Student: The target is a DUF1902 domain-containing protein from a Poribacteria bacterium.

Its sequence is: MEVENPKFKRKLFHLDVLIEKQTDCYTAHCLQLDLVTDGDTKADAEAMIVDAISEQITFAIENNLMDHLFQPAPPAEWRKLLYSNHTKKVTLDSEI

The starting minibinder is: MKKIEILIEIVKEEKIILKKLIKILKKIFEEIKKLKEIIESIPSDDPDFKELKKILSELKFEAFKLQKKIYYLRQRISSEEEEIEEMEEEQ

All structures and outcomes here are computed rather than measured, so real binding may differ.

What does K23F+K60R+Q75M in the binder do to affinity?

Tutor: It reduces predicted affinity. Binder Phe23 loses lysine's salt bridge to target Asp38, and Met75 trades a hydrogen bond to the target's Pro72 backbone for packing on Ala73 and Pro74. Binder Lys26 also loses its bond to the Asp38 backbone. Since Arg60 keeps lysine's contacts with target Glu55 and Phe59, the lost polar contacts seem the likelier cause.

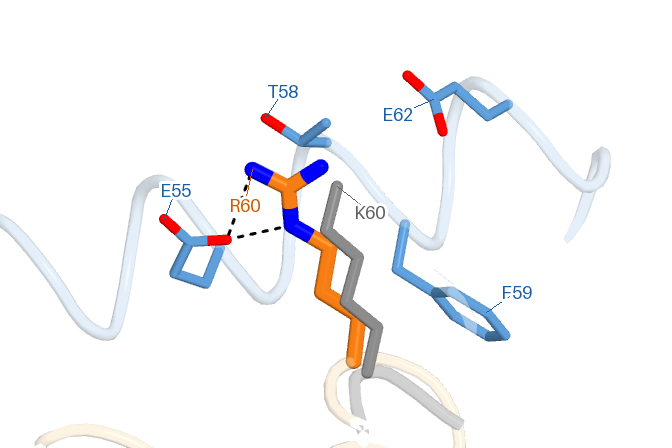
K60R is shown with the old side chain gray, the new one orange, and target Glu55, Thr58, Phe59 and Glu62 blue. Here and below, any dashes link polar atoms that lie close in one sampled model; only those that persist from model to model count as bonds in the text.

Student: Back on the starting design, is F61L+Y71H expected to enhance or reduce affinity?

Tutor: It is expected to enhance it, and this becomes the parent, the design that further steps build on. Binder His71 keeps tyrosine's packing on target Asp34 and Gln71, adding hydrogen bonds to Asp34 and the Gln71 backbone. Leu61 still rests on target Phe59. The new bonds may outweigh the loss of binder Lys23's salt bridge and Gln75's hydrogen bond, though neither substitution is tested alone.

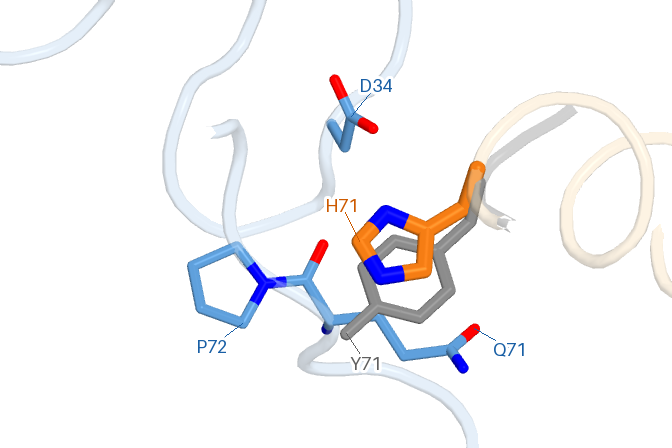
Y71H is shown beside target Asp34, Gln71 and Pro72.

Student: Does L25Y+F29M bring stronger binding than the parent's?

Tutor: No, predicted binding weakens. In the binder's first helix, Tyr25 reaches further than leucine, packing on target Leu35, Thr37 and Ala52 and hydrogen-bonding to Gln56. But Met29 keeps only target Ala52 and Glu55, where phenylalanine also covers Leu35, Met48 and Gln56. Losing that broad ring may cost more than the tyrosine adds.

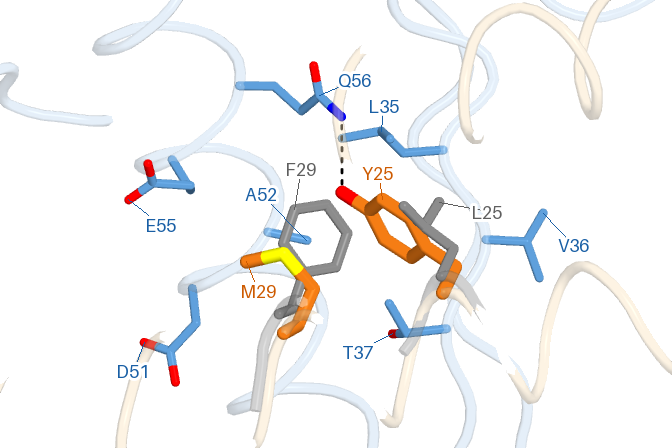
F29M and L25Y are shown with target residues including Leu35, Thr37, Ala52, Glu55 and Gln56.

Student: How would you characterise the effect of F64Y+H71R+R74H?

Tutor: Very unfavourable: modelled binding suffers greatly. In the binder's second helix, Tyr64 loses packing on target His68 and Leu69. Arg71 leaves target Asp34 for backbone bonds to Leu33, His68 and Leu69. His74 hydrogen-bonds to target Asp34 but lacks arginine's salt bridge to it and packing on His29. A looser hold on both the acid and the hydrophobic patch probably contributes.

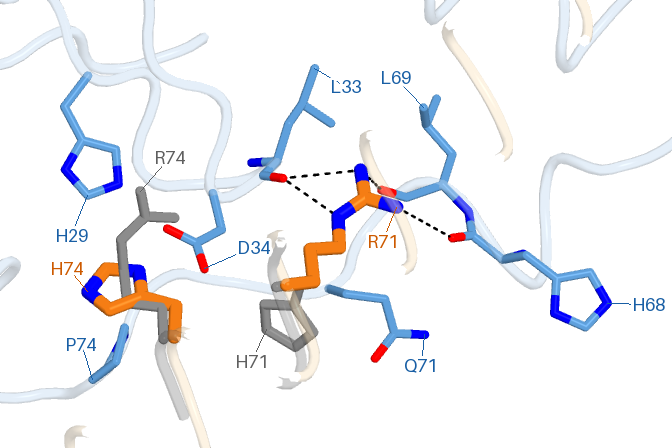
H71R and R74H are shown with target residues including His29, Leu33, Asp34, His68 and Leu69.

Student: Does F29Y+K36E make the binder less effective?

Tutor: Yes, it is predicted to be less effective. Binder Tyr29 keeps most of phenylalanine's packing and hydrogen-bonds to target Gln56. Glu36, however, replaces a salt bridge to target Glu55 with a nearby negative charge. Repulsion is a plausible cause, although the tyrosine could share the blame.

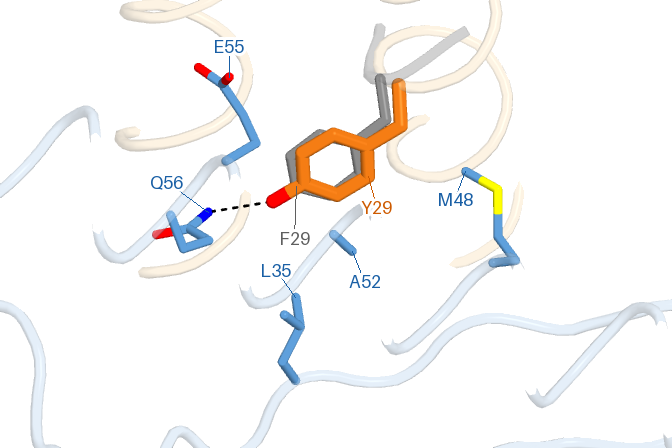
F29Y is shown against target Leu35, Met48, Ala52, Glu55 and Gln56.

Student: What does F64W do to affinity?

Tutor: It raises predicted affinity and is carried forward. Binder Trp64 keeps phenylalanine's contacts with target Phe59, Leu65, His68 and Leu69 and also reaches Ala60. Among shifts elsewhere, binder Lys23 regains its salt bridge to target Asp38, and Glu30 meets target Met48. This substitution stands alone, so it earns the credit, probably because the larger ring fills this mostly hydrophobic patch better.

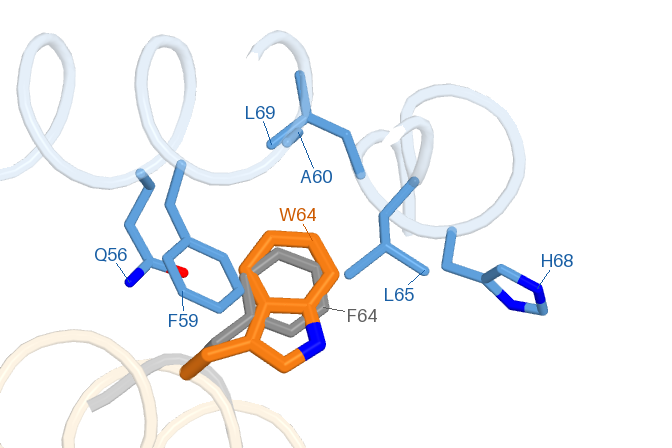
F64W is shown among target Gln56, Phe59, Ala60, Leu65, His68 and Leu69.

Student: Is E30L+L61N expected to be affinity-enhancing or affinity-reducing?

Tutor: It is expected to be neither, so the parent stays. Binder Leu30 lies against target Met48 as glutamate does, and Asn61 takes over leucine's contact with target Phe59. Both positions seem to tolerate these changes in polarity, unless opposing effects cancel.

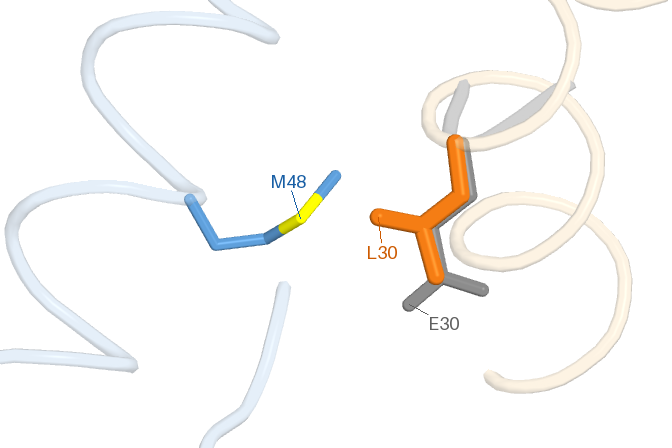
E30L is shown next to target Met48.

Student: Does K2P give stronger binding than the parent?

Tutor: No, computed binding is about the same, and it is not kept. Neither lysine nor proline at binder position 2 makes lasting contact with the target. Proline often disrupts helices, but is usually tolerated at their very start.

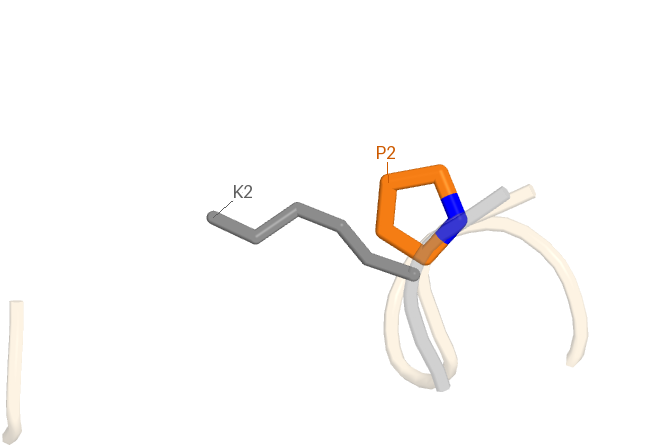
K2P is shown with no target residue close enough to draw.

Student: Characterise the effect of A63Q+W64H on binding.

Tutor: Strongly unfavourable in the prediction. The binder can no longer be placed reliably, so its new contacts are unknown. In the parent, Ala63 only grazes target Gln56, while Trp64 covers the patch around target Phe59 and Leu65. A smaller, polar histidine may cover it poorly, and glutamine may crowd the interface.

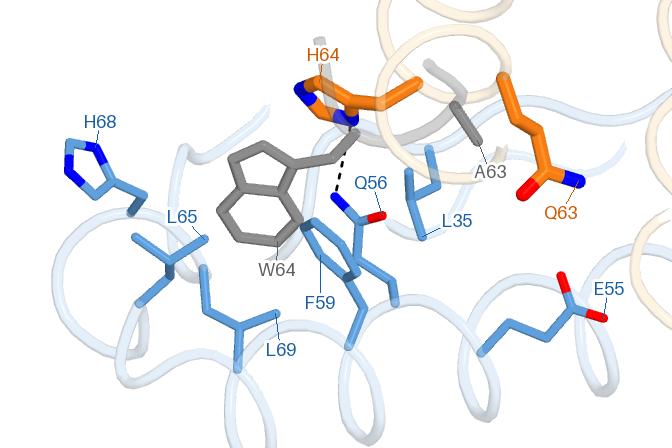
W64H and A63Q are shown with target residues including Gln56, Phe59, Leu65, His68 and Leu69.

Student: Does K26R+E31R+K53R render the binder less effective?

Tutor: No, it is predicted to be more effective and becomes the parent. The contacts do not explain why. Binder Arg26 keeps lysine's salt bridge to target Asp38 and packing on Asp38 and Met48, but loses a backbone hydrogen bond. Binder positions 31 and 53 have no stable target contact before or after. Extra positive charge might suit this acidic site.

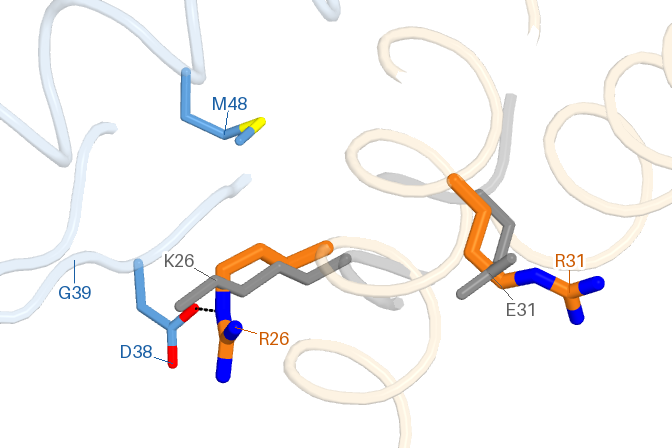
K26R and E31R are shown with target Asp38, Gly39 and Met48.

Student: What happens to affinity with K68Y?

Tutor: Predicted affinity is essentially unchanged, so lysine stays. Binder Lys68 hydrogen-bonds to target Gln71 and the His68 backbone, whereas tyrosine bonds to target His68 and packs against both residues. That looks like an even exchange.

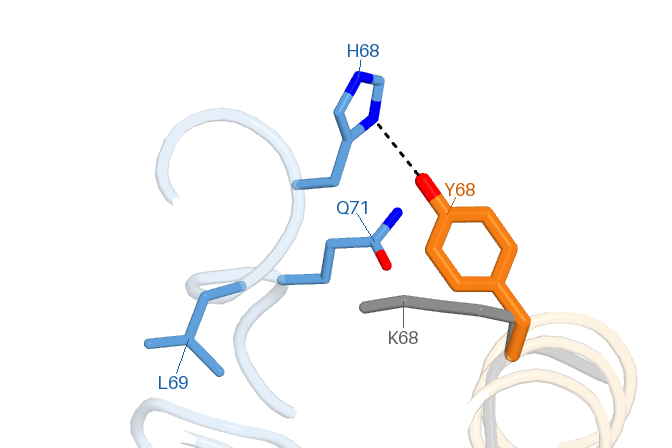
K68Y is shown beside target His68, Leu69 and Gln71.

Student: Should K23I+L25W+R26S enhance affinity or reduce it?

Tutor: It is expected to reduce it. Binder Ile23 and Ser26 lose hold of the target, giving up the salt bridges to its Asp38. Trp25 gains packing on target Thr37 and Ala52, but binder Phe29 shifts its contacts and Ile22 leaves target Val36. The added bulk apparently cannot make up for the lost charge pairing.

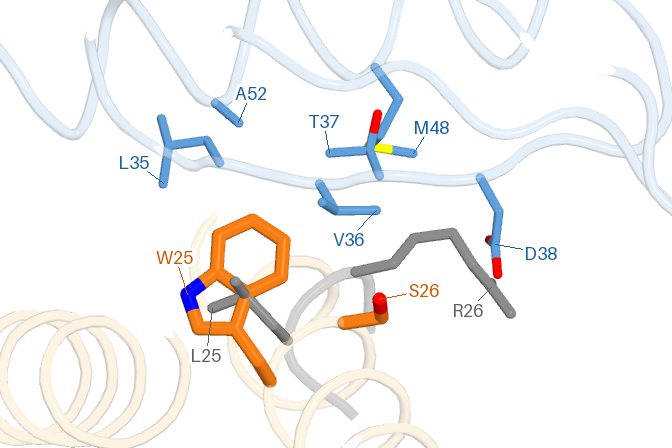
L25W and R26S are shown with target residues including Thr37, Asp38, Met48 and Ala52.

Student: Does F29L+K36E strengthen binding relative to the parent?

Tutor: No, predicted binding weakens sharply, and no dependable bound arrangement emerges. In the parent, Phe29 covers target Leu35, Ala52, Glu55 and Gln56, and Lys36 pairs with target Glu55. The same charge reversal does less harm alongside Tyr29, which suggests the aromatic ring matters, although the parents differ.

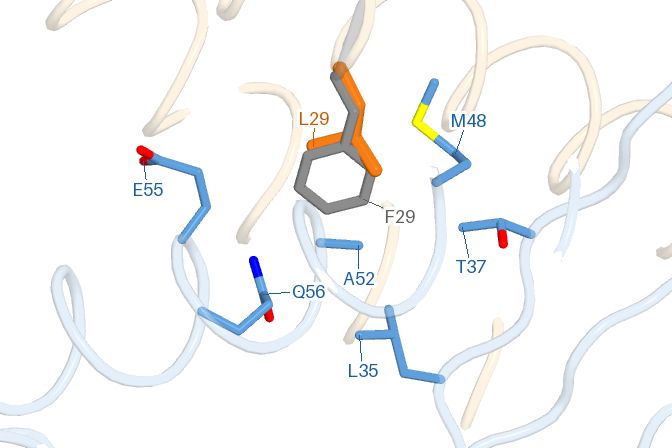
F29L is laid onto the parent's pose, near target Leu35, Thr37, Met48, Ala52, Glu55 and Gln56.

Student: How would you describe the effect of L61E+Q67L?

Tutor: Very unfavourable: computed binding falls a long way. Binder Leu67 still packs on target Leu35 and Gln56, but its side chain cannot make glutamine's hydrogen bonds to the target backbone at Leu33 and Asp34. Glu61 also loses most of leucine's contact with target Phe59. Leaving those backbone groups without a partner is probably costly, though either substitution could contribute.

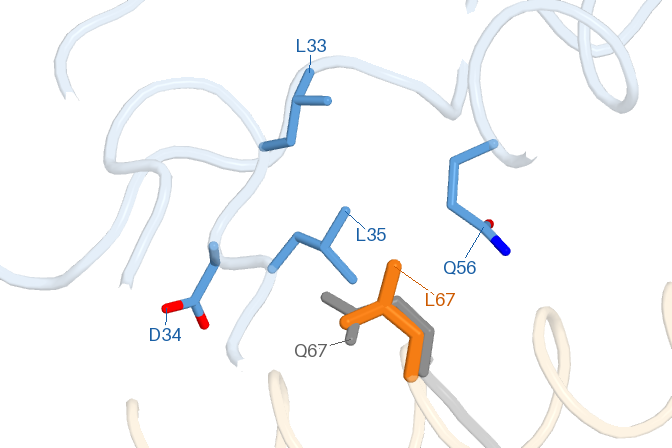
Q67L is shown against target Leu33, Asp34, Leu35 and Gln56.

Student: Is the binder less effective with R26E+K68S+Y72E?

Tutor: Yes, less effective as modelled. Binder Glu26 bonds to the backbone of target Asp38, but puts a like charge where arginine offers a salt bridge. The short Ser68 loses lysine's bonds to target His68 and Gln71, and Glu72 loses tyrosine's faint contact with target Gln71. The shift toward negative charge may also hurt.

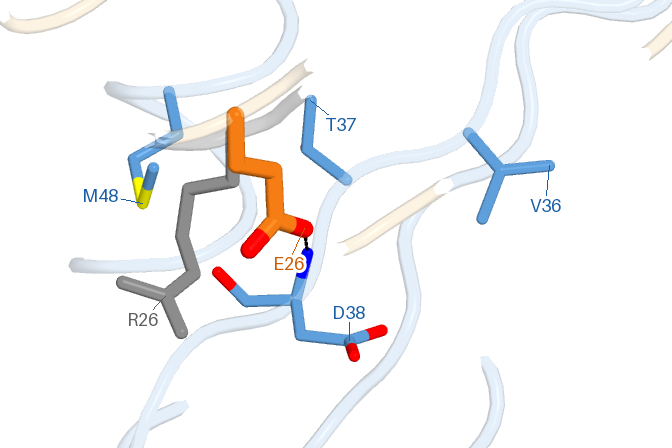
R26E is shown beside target Val36, Thr37, Asp38 and Met48.

Student: What does K23Y+W64Y do to affinity?

Tutor: It greatly reduces predicted affinity. Binder Tyr23 gives up the salt bridge to target Asp38. Tyr64 keeps target Phe59 and Leu65 but loses Ala60, His68 and Leu69. Both variants with Tyr64 cover less of this patch and fare badly, suggesting its hydroxyl fits poorly, though each carries other substitutions.

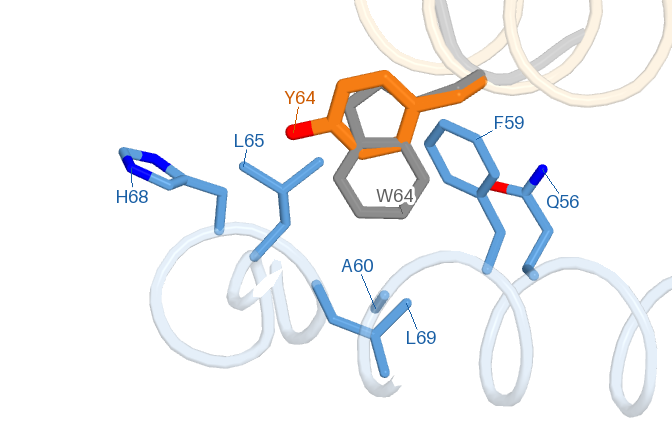
W64Y is shown among target Gln56, Phe59, Ala60, Leu65, His68 and Leu69.

Student: Is K68H+H71D expected to enhance or reduce affinity?

Tutor: It is expected to reduce it severely, leaving the binder's placement too uncertain to read contacts. In the parent, Lys68 bonds to target His68 and Gln71, and His71 bonds to target Asp34. Binder Asp71 would probably repel that acid, and histidine at binder position 68 may lack lysine's reach.

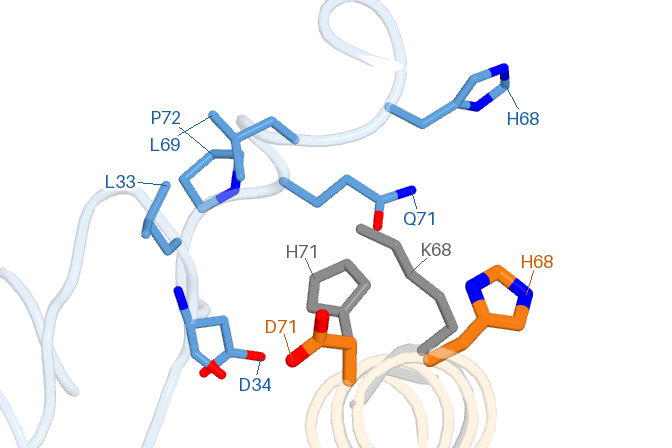
K68H and H71D are laid onto the parent's pose, with target residues including Asp34, His68 and Gln71.

Student: Which design is best overall?

Tutor: The one carrying K26R+E31R+K53R+F61L+F64W+Y71H. It is predicted to bind far better than the start, and its interface is modelled with confidence.

Its sequence is: MKKIEILIEIVKEEKIILKKLIKILRKIFERIKKLKEIIESIPSDDPDFKELRKILSELKLEAWKLQKKIHYLRQRISSEEEEIEEMEEEQ

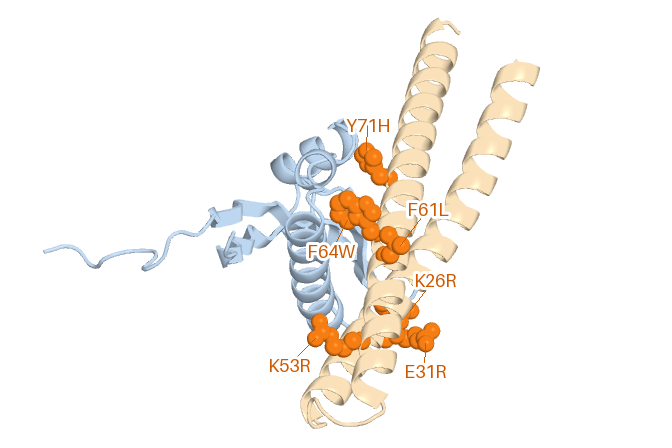
The final complex is shown with the target pale blue, the binder pale orange, and side chains that differ from the start as orange spheres.

Student: So what does this target want from a binder?

Tutor: The predictions favour aromatic anchors on both helices. Binder Phe29 lies across target Leu35, Ala52, Glu55 and Gln56, while Trp64 covers target Phe59, Ala60, Leu65, His68 and Leu69. The tryptophan is the only gain traced to a single substitution.

They also favour precise polar partners: binder Gln67 for the target backbone at Leu33 and Asp34, and binder His71 and Arg74 for Asp34 itself. Positive side chains suit the other acids, with binder Lys23 and Arg26 at target Asp38, Lys33 at target Asp51, and Lys36 and Lys60 at target Glu55. Binder positions 30, 61 and 68 allow some variety.

Judging from combined substitutions, the predictions argue against acids at binder positions 26, 36 and 71, methionine or leucine at 29, tyrosine or histidine at 64, and leucine at 67. They favour keeping the existing salt bridges and hydrogen bonds over trading them for extra packing.